# Substitutions in a minibinder against a Tse2 toxin domain protein

The target is a Tse2 ADP-ribosyltransferase toxin domain-containing protein from leotiomyceta, possibly a single domain of it: MALTNRFLKSFIKVPDEIFRVNFGLVVRLREHLDPSRPPPGPFDLLTEAGKAKPRALDPATYLFPNGASMRPNSRTLQNLVRRVKGDVYIYSVPAGTEIPEHLILVHEFRDHFSLQARREMTVEELNTQITDFLTTKGHCFAREQWLQEYPHATYFWK

The starting design is a minibinder of 65 residues: FILTKDDEGLSLAEFDFLDYIDYTFEQYINSPNPRVRRLARRALRATTREDFYRLYGAFRAAAAE

Predicted starting complex, target first:
Amino acid sequence: MALTNRFLKSFIKVPDEIFRVNFGLVVRLREHLDPSRPPPGPFDLLTEAGKAKPRALDPATYLFPNGASMRPNSRTLQNLVRRVKGDVYIYSVPAGTEIPEHLILVHEFRDHFSLQARREMTVEELNTQITDFLTTKGHCFAREQWLQEYPHATYFWK
Amino acid sequence: FILTKDDEGLSLAEFDFLDYIDYTFEQYINSPNPRVRRLARRALRATTREDFYRLYGAFRAAAAE
């Protein structure tokens, strides 16, 4: 009762087909370096001494953002793919896919998931690990190809 | 400011980050803690991207206490 988890659940297997909209083909997460200062803009994780931290292992003190955003085929994802500008690709990962031991998938809230480091590593290592996972265990779509395969949301959250 | 800015300036990273912002504000805009409530409401009224992120950082720190 005194401690509450700050995310809904974590997974070592993908629970539902899940997607990442990515600018370009390589994952490049943005770090916020100094927690004593406000962030200069949007960021993907707070680092400590240049390292991504396995924050999901401490659910009671977890703070988002801490990784690569992913979503199931929700209304939010449909809107994102249609509205975002630029050279985007959508990686899909099938339900039941094993997540590598150095990564963890976190269901933070609503339809928002986050693929994160499960151990301390540099952001460059994390970018490589996530890119390798998405390319070897997932499938990459161009925007129009994805919309043709997934024309409507199939995941709903209230 | 940033919550009402439309497609022309919206990047993928800002779109994802808006979900964190939207979820956070729903939890705290009517917080019983007046400091948290005040900071959340000020962040929603920010007129520059820089002020918004500064106020968001302060709001997050206060809400974490």
């Amino acid at each position: 009762m005194a401690l509450t988890n700050r995310f809904l659940k974590s997974f070592i297997k993908v629970p539902d087909e899940i997607f990442r909209v990515n600018f370009g083909l390589v994952v490049r997460l943005r770090e916020h370096l100094d927690p004593s200062r406000p962030p200069p803009g949007p960021f993907d994780l707070l680092t400590e001494a240049g390292k991504a931290k396995p924050r999901a292992l401490d659910p009671a003190t977890y703070l988002f953002p801490n990784g690569a955003s992913m979503r199931p085929n929700s209304r939010t994802l449909q809107n994102l793919v249609r509205r975002v500008k630029g050279d985007v690709y959508i990686y899909s990962v099938p339900a039941g896919t094993e997540i590598p031991e150095h990564l963890i998938l976190v269901h933070e809230f609503r339809d928002h998931f986050s693929l994160q480091a499960r151990r301390e590593m540099t952001v460059e290592e994390l970018n490589t690990q996530i890119t390798d996972f998405l390319t070897t265990k997932g499938h990459c779509f161009a925007r129009e190809q994805w919309l043709q395969e997934y024309p409507h949301a199939t995941y709903f959250w209230k | 400011f940033i919550l009402t800015k439309d497609d022309e300036g919206l990047s993928l990273a800002e779109f994802d980050f808006l979900d964190y912002i939207d979820y956070t504000f729903e939890q705290y805009i009517n917080s019983p803690n007046p400091r948290v409530r005040r900071l959340a409401r000020r962040a929603l009224r920010a007129t520059t991207r820089e002020d918004f992120y500064r106020l968001y950082g302060a709001f997050r720190a206060a809400a974490a206490e």

The site on the target offers hydrophobic side chains, among them V21, F23, F64, L80, V84 and F109, and a proline-rich loop running from P35 to F43. It also carries arginines such as R71 and R110, the acidic E108 and D111, and the polar S69 and H112.

All structures and binding outcomes here are computed predictions, and none is an experimental measurement. Each trial makes substitutions in the current lead, the best design so far, which at the outset is the starting design.

## Trial 1: S11N, D19K and E26D

The starting design has no reliable pose on the target, so its contacts are unknown. What happens when its loop residue S11 becomes asparagine while, in helix 1, D19 becomes lysine and E26 shortens to aspartate?

The variant ranks lower and is dropped. Its pose is also uncertain. Reversing a negative charge may be unhelpful near an arginine-rich site, but no contact confirms this.

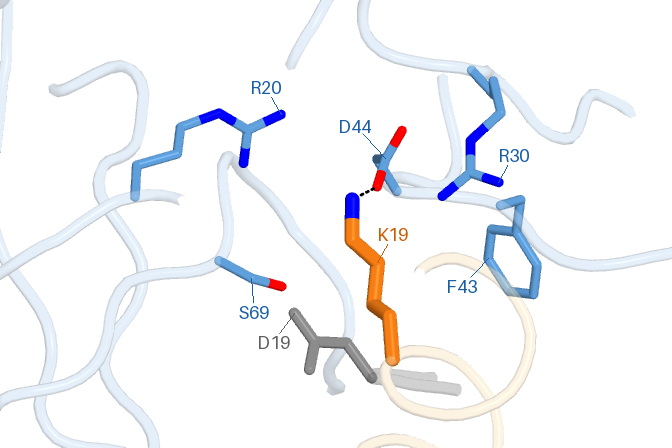
D19K is shown near target R30, F43, D44 and S69, with the old binder laid onto the new pose, the old side chain gray, the new one orange and target residues blue. Here and below, any dashes link polar atoms that lie close in one sampled model; the discussion ignores those that don't recur across predictions.

## Trial 2: L12R and D19W

In helix 1, L12R puts a charge in place of a hydrophobic side chain, and D19W swaps a small acid for a large aromatic. How does the pair fare?

Predicted binding is weaker, and the current lead stays. Losing either the leucine or the acid could matter, but there is no dependable pose to distinguish them.

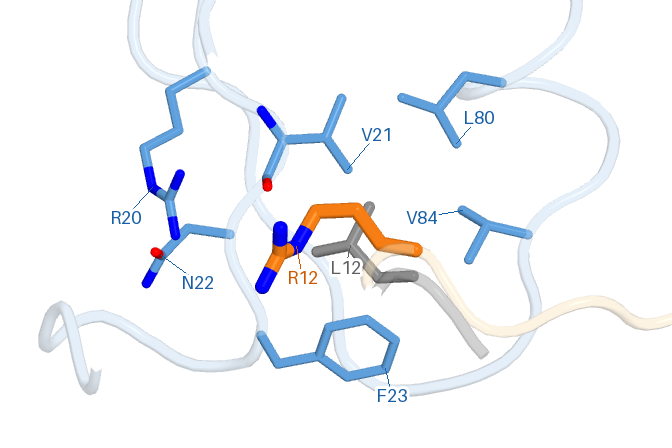
L12R is shown with target V21, F23, L80 and V84.

## Trial 3: E14I and F17L

What comes of placing branched aliphatic side chains at the acidic E14 and the aromatic F17, both in helix 1?

The pair is predicted to impair binding and is not kept. The binder's placement remains unresolved, so contacts offer no explanation.

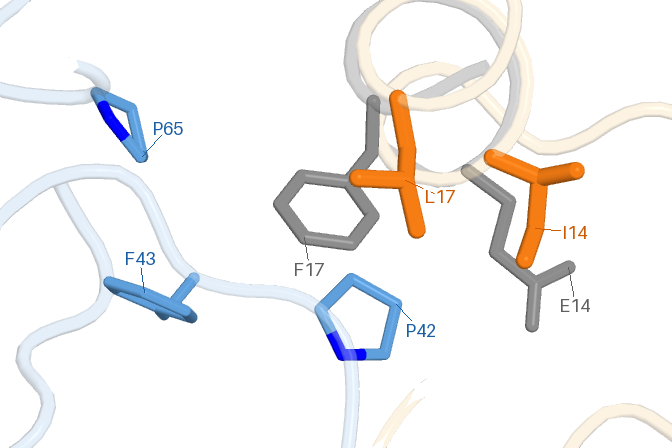
F17L and E14I appear with target P42, F43 and P65.

## Trial 4: A13W and Y53V

A13W adds an aromatic side chain to helix 1, while Y53V removes one from helix 3. Where does this design rank?

It ranks about level with the current lead, which is retained. The pose is still doubtful, and the substitutions could be individually neutral or could offset each other.

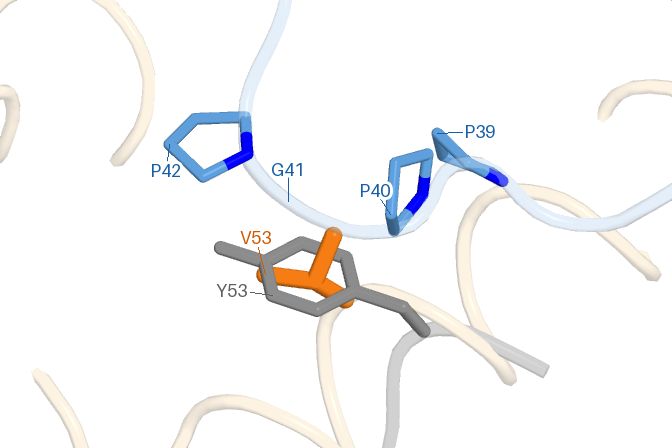
Y53V is shown with target P39, P40, G41 and P42.

## Trial 5: E14F and Y53T

Suppose E14 in helix 1 becomes phenylalanine and Y53 in helix 3 becomes a small, polar threonine. How does predicted binding respond?

It is predicted to be weaker, and the variant is set aside without a settled pose. Threonine is a relatively poor helix former, but its effect cannot be separated from that of E14F.

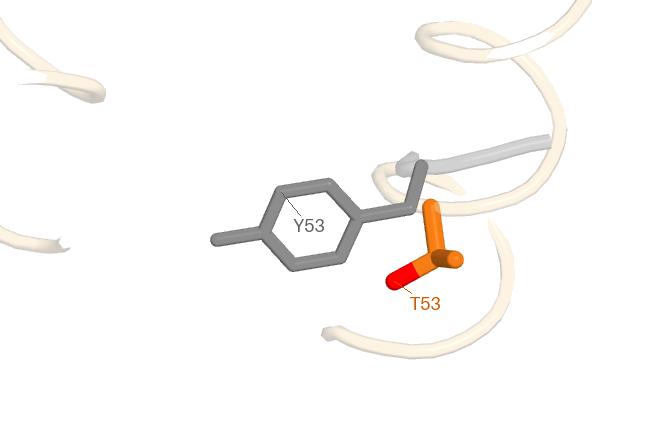
Y53T is shown with the old binder laid onto the new pose and no target residue close enough to draw.

## Trial 6: E8Q, D16N and Y53A

Two binder acids, E8 in a loop and D16 in helix 1, become amides, and Y53 in helix 3 is trimmed to alanine. What is the result?

The design ranks lower and is discarded. Amides keep roughly the shape of the acids, so lost charge or the lost ring may be responsible, though the pose is too uncertain to tell.

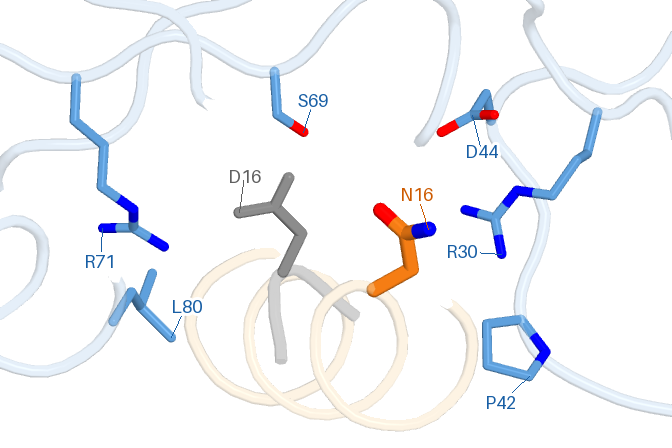
D16N appears with target R30, S69, R71 and L80.

## Trial 7: D16S and Y23F

Within helix 1, D16S replaces a carboxylate with a hydroxyl, and Y23F takes the hydroxyl off a ring. What do they do together?

They are predicted to impair binding, so neither is carried forward. No trustworthy pose emerges. Both replacements of D16 remove its charge, a tentative sign that the acid is useful.

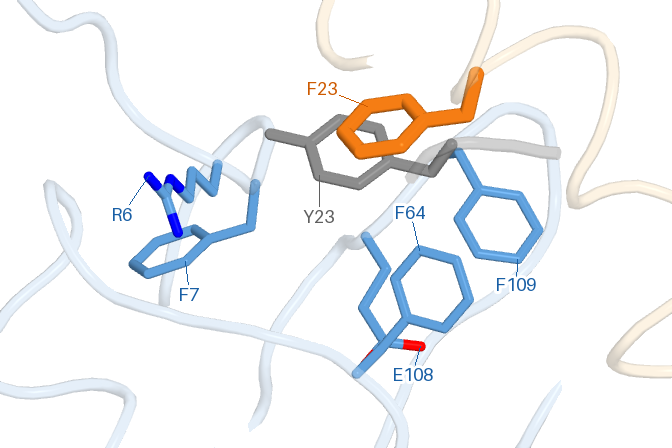
Y23F is shown near target F64, E108 and F109, with the old binder overlaid on the new pose.

## Trial 8: A13R and D19N

A13R adds a positive charge to helix 1, and D19N removes a negative one. How does this compare with the current lead?

Predicted binding is weaker, and the current lead holds. A more positive helix might suit the target's arginines poorly, an inference with no reliable contacts behind it.

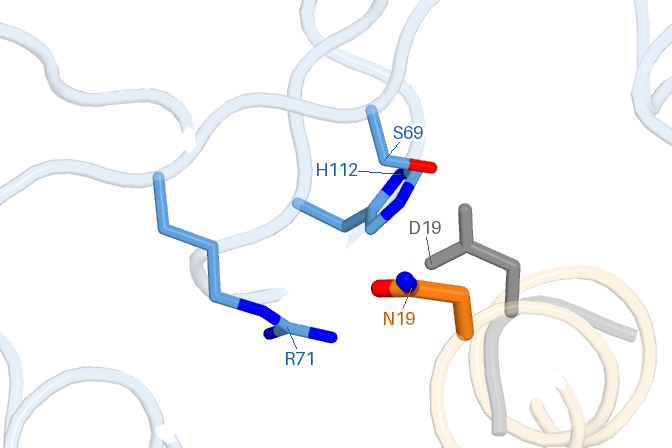
D19N is shown near target S69, R71 and H112, with the old binder laid onto the new pose.

## Trial 9: E8Y and D19I

What follows when the binder's loop residue E8 becomes tyrosine and D19 in helix 1 becomes isoleucine?

The variant ranks lower, still lacks a clear placement, and is dropped. Lysine, tryptophan, asparagine and isoleucine at position 19 have all appeared in lower-ranking designs. That suggests a preference for aspartate, although each comes with other substitutions.

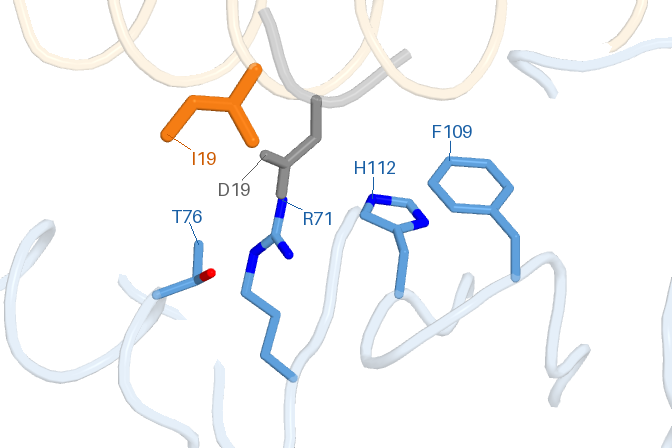
D19I appears with target R71, T76, F109 and H112.

## Trial 10: D7E and F15V

D7E lengthens an acid in a binder loop, and F15V exchanges a ring in helix 1 for a smaller hydrophobic group. Does the ranking move?

It is essentially unchanged, and the pair is not adopted. Keeping the charge at one position and the hydrophobicity at the other may explain this, but the pose remains undetermined.

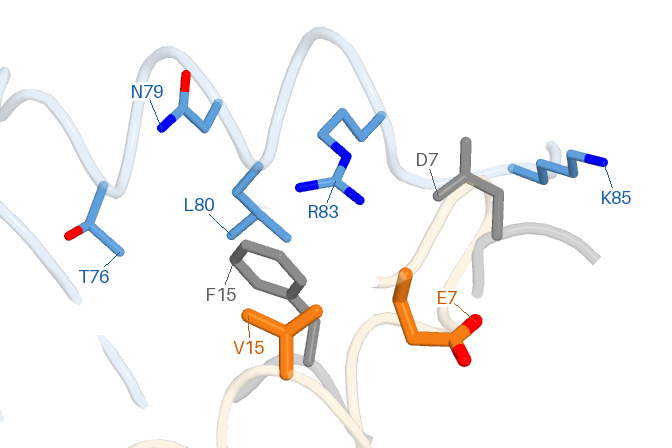
F15V and D7E are shown with target T76, L80, R83 and K85.

## Trial 11: F17M and R60H

How does the design fare with a flexible methionine for F17 in helix 1 and a shorter, mostly neutral histidine for R60 in helix 3?

Predicted binding is about the same, so the starting design remains the current lead. With neither design reliably placed, this says little about what a formed interface would tolerate.

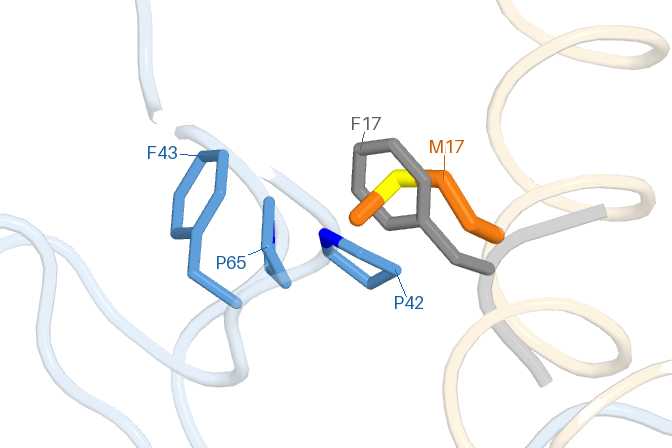
F17M appears with target P42, F43 and P65.

## Trial 12: E14Y, Y20V and Y53I

Helix 1 gains a tyrosine at E14, while Y20 in that helix and Y53 in helix 3 give way to β-branched side chains. What is the effect?

The combination is predicted to impair binding and is left behind. Lost aromatic surface or the lost acid could contribute, but there is no credible pose to check against.

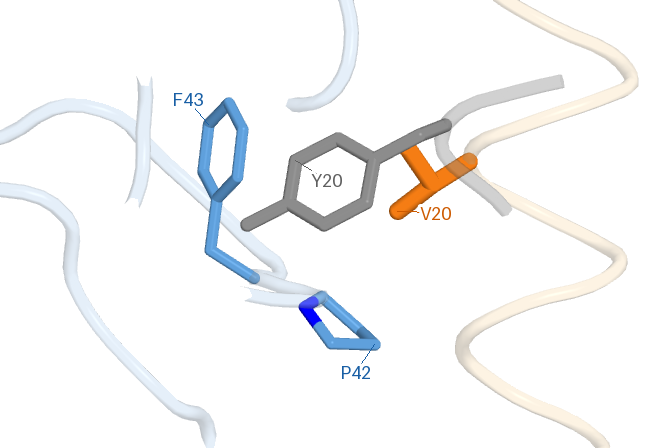
Y20V is shown near target P42 and F43, with the old binder overlaid on the new pose.

## Trial 13: G57R and A63L

Two small residues in helix 3, neither with known contacts, grow larger: G57 becomes arginine and A63 becomes leucine. Where does this design rank?

It ranks higher and becomes the current lead, now with a defined pose. Binder L63 rests against target L3, while R57 makes no consistent contact with the target. The leucine may supply a hydrophobic anchor, and replacing a flexible glycine may steady helix 3. Neither substitution is tested alone, so the credit cannot be assigned.

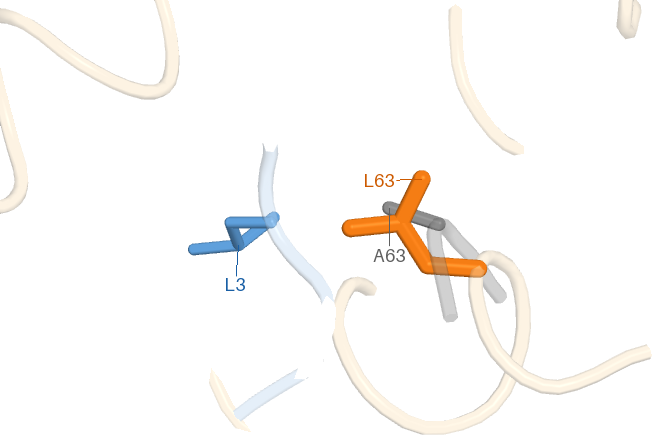
A63L is shown near target L3, with the old binder laid onto the new pose.

## Trial 14: S11T, F15Q and Y23F

In the current lead, loop residue S11 grazes target V84. In helix 1, F15 lies against target T76 and L80, and Y23 against target F64, F109 and R110. What happens when they become threonine, glutamine and phenylalanine, respectively?

Predicted binding is weaker, and the variant is not kept. The pose becomes unreliable again. A polar glutamine may be a poor replacement for the ring beside target L80, though the missing tyrosine hydroxyl could also matter.

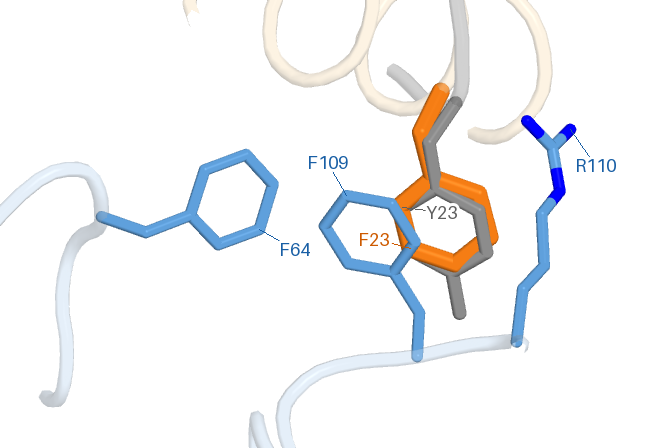
Y23F appears with target F64, F109 and R110.

## Trial 15: F1M, S11T and Y23W

F1, at the binder's N-terminus, has no lasting target contact. S11 lightly brushes target V84, and Y23 meets target F64, F109 and R110. How do methionine, threonine and tryptophan fare in their places?

They are predicted to improve binding, and all three join the current lead. M1 just reaches target R110, T11 sits against target P42, and W23 keeps the contacts with F109 and R110 but not F64.

The pose also shifts. Binder L12 trades target N22 for V84, and D16 gives up packing against target S69 while gaining a hydrogen bond to H112. Binder D19 gains a backbone hydrogen bond with target R110, and A13 loses one with target R30. The benefit may come from this reseating of helix 1, and no single substitution can claim it.

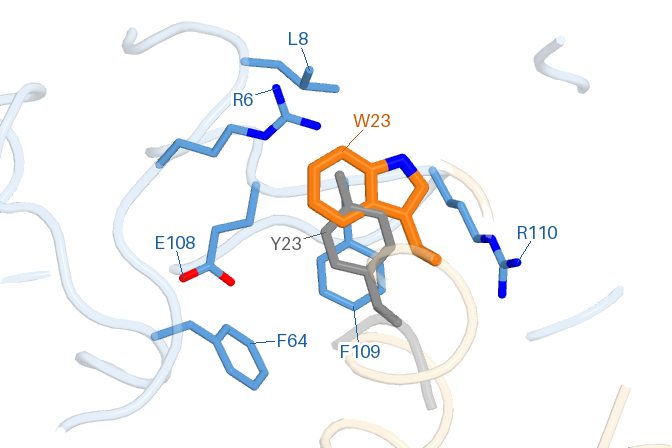
Y23W is shown with target R6, F64, F109 and R110.

## Trial 16: F25S and I29A

Neither F25 in helix 1 nor I29 in the following loop touches the target consistently. What comes of shrinking them to serine and alanine?

The design ranks higher and takes over as the current lead. S25 and A29 likewise have no regular target partner, but the pose moves. Binder F17 now nestles against target P42, F43 and P65, while binder D7 loses its salt bridge with target R83. The effect appears indirect, perhaps through a change in the binder's own packing that lets helix 1 sit differently.

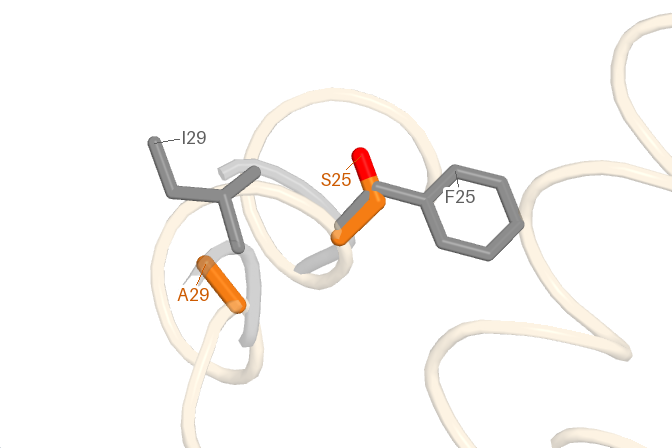
F25S and I29A are shown with no target residue near enough to draw.

## Trial 17: F15Q and Y56F

F15 in helix 1 contacts target T76 and L80, and Y56 in helix 3 leans on target F43. What happens when the first becomes glutamine and the second loses its hydroxyl?

Predicted binding is far weaker, and the current lead stays. Q15 retains L80 but loses T76, while F56 touches target F64 and P65 as well as F43. Binder A13 gains contact with target P42, and binder R60 with target L63.

However, binder D19 loses both its salt bridge and its backbone hydrogen bond with target R110, and R57 loses its hydrogen bond to the backbone of target S36. The added packing apparently cannot make up for these polar links. F15Q is a suspect because both designs containing it rank lower, but it is never tested alone.

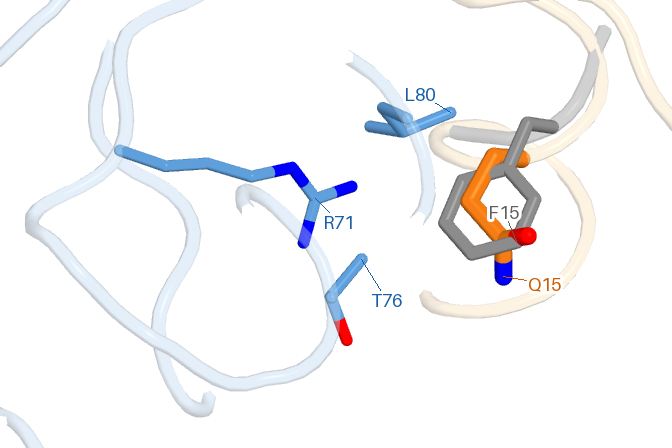
F15Q appears with target R71, T76 and L80.

## The final design

The best design overall comes from trial 16. It carries F1M, S11T, Y23W, F25S, I29A, G57R and A63L, ranks far higher than the start, and has a confidently predicted interface.

Its sequence is: MILTKDDEGLTLAEFDFLDYIDWTSEQYANSPNPRVRRLARRALRATTREDFYRLYRAFRAALAE

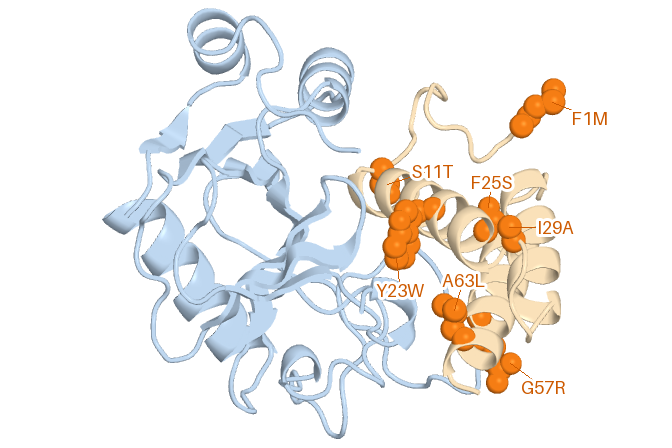
The whole final complex is shown with the target pale blue, the binder pale orange and the side chains that differ from the start as orange spheres.

## What this target wants from a binder

The predictions favor hydrophobic and aromatic side chains along helix 1. Binder L12 covers target V21, F23, L80 and V84, and F15 meets T76 and L80. Binder F17 fits against target P42, F43, F64 and P65, while Y20 and W23 share target F109.

They also favor acids on that helix facing the target's arginines. Binder D16 pairs with target R71 and hydrogen-bonds to S69 and H112. Binder D19 bridges target R71 and R110 despite the nearby negative charge of D111, and binder D22 and E26 also pair with R110.

On helix 3, the modelled interface uses large side chains against the target's loops. Binder Y53 lies on target P39, G41 and P42, and Y56 on target F43. Binder R57 hydrogen-bonds to the target backbone at P35 and S36, as R60 does at F64. Binder L63 ends up against the target's own L63, with a backbone hydrogen bond to target R6. Away from the interface, small residues at binder positions 25 and 29 are favored as a pair.

The predictions argue against removing the acids at binder positions 14, 16 and 19, putting a charge at 12, or using glutamine at 15 or phenylalanine at 23. Because every trial combines substitutions, each of these preferences remains an inference.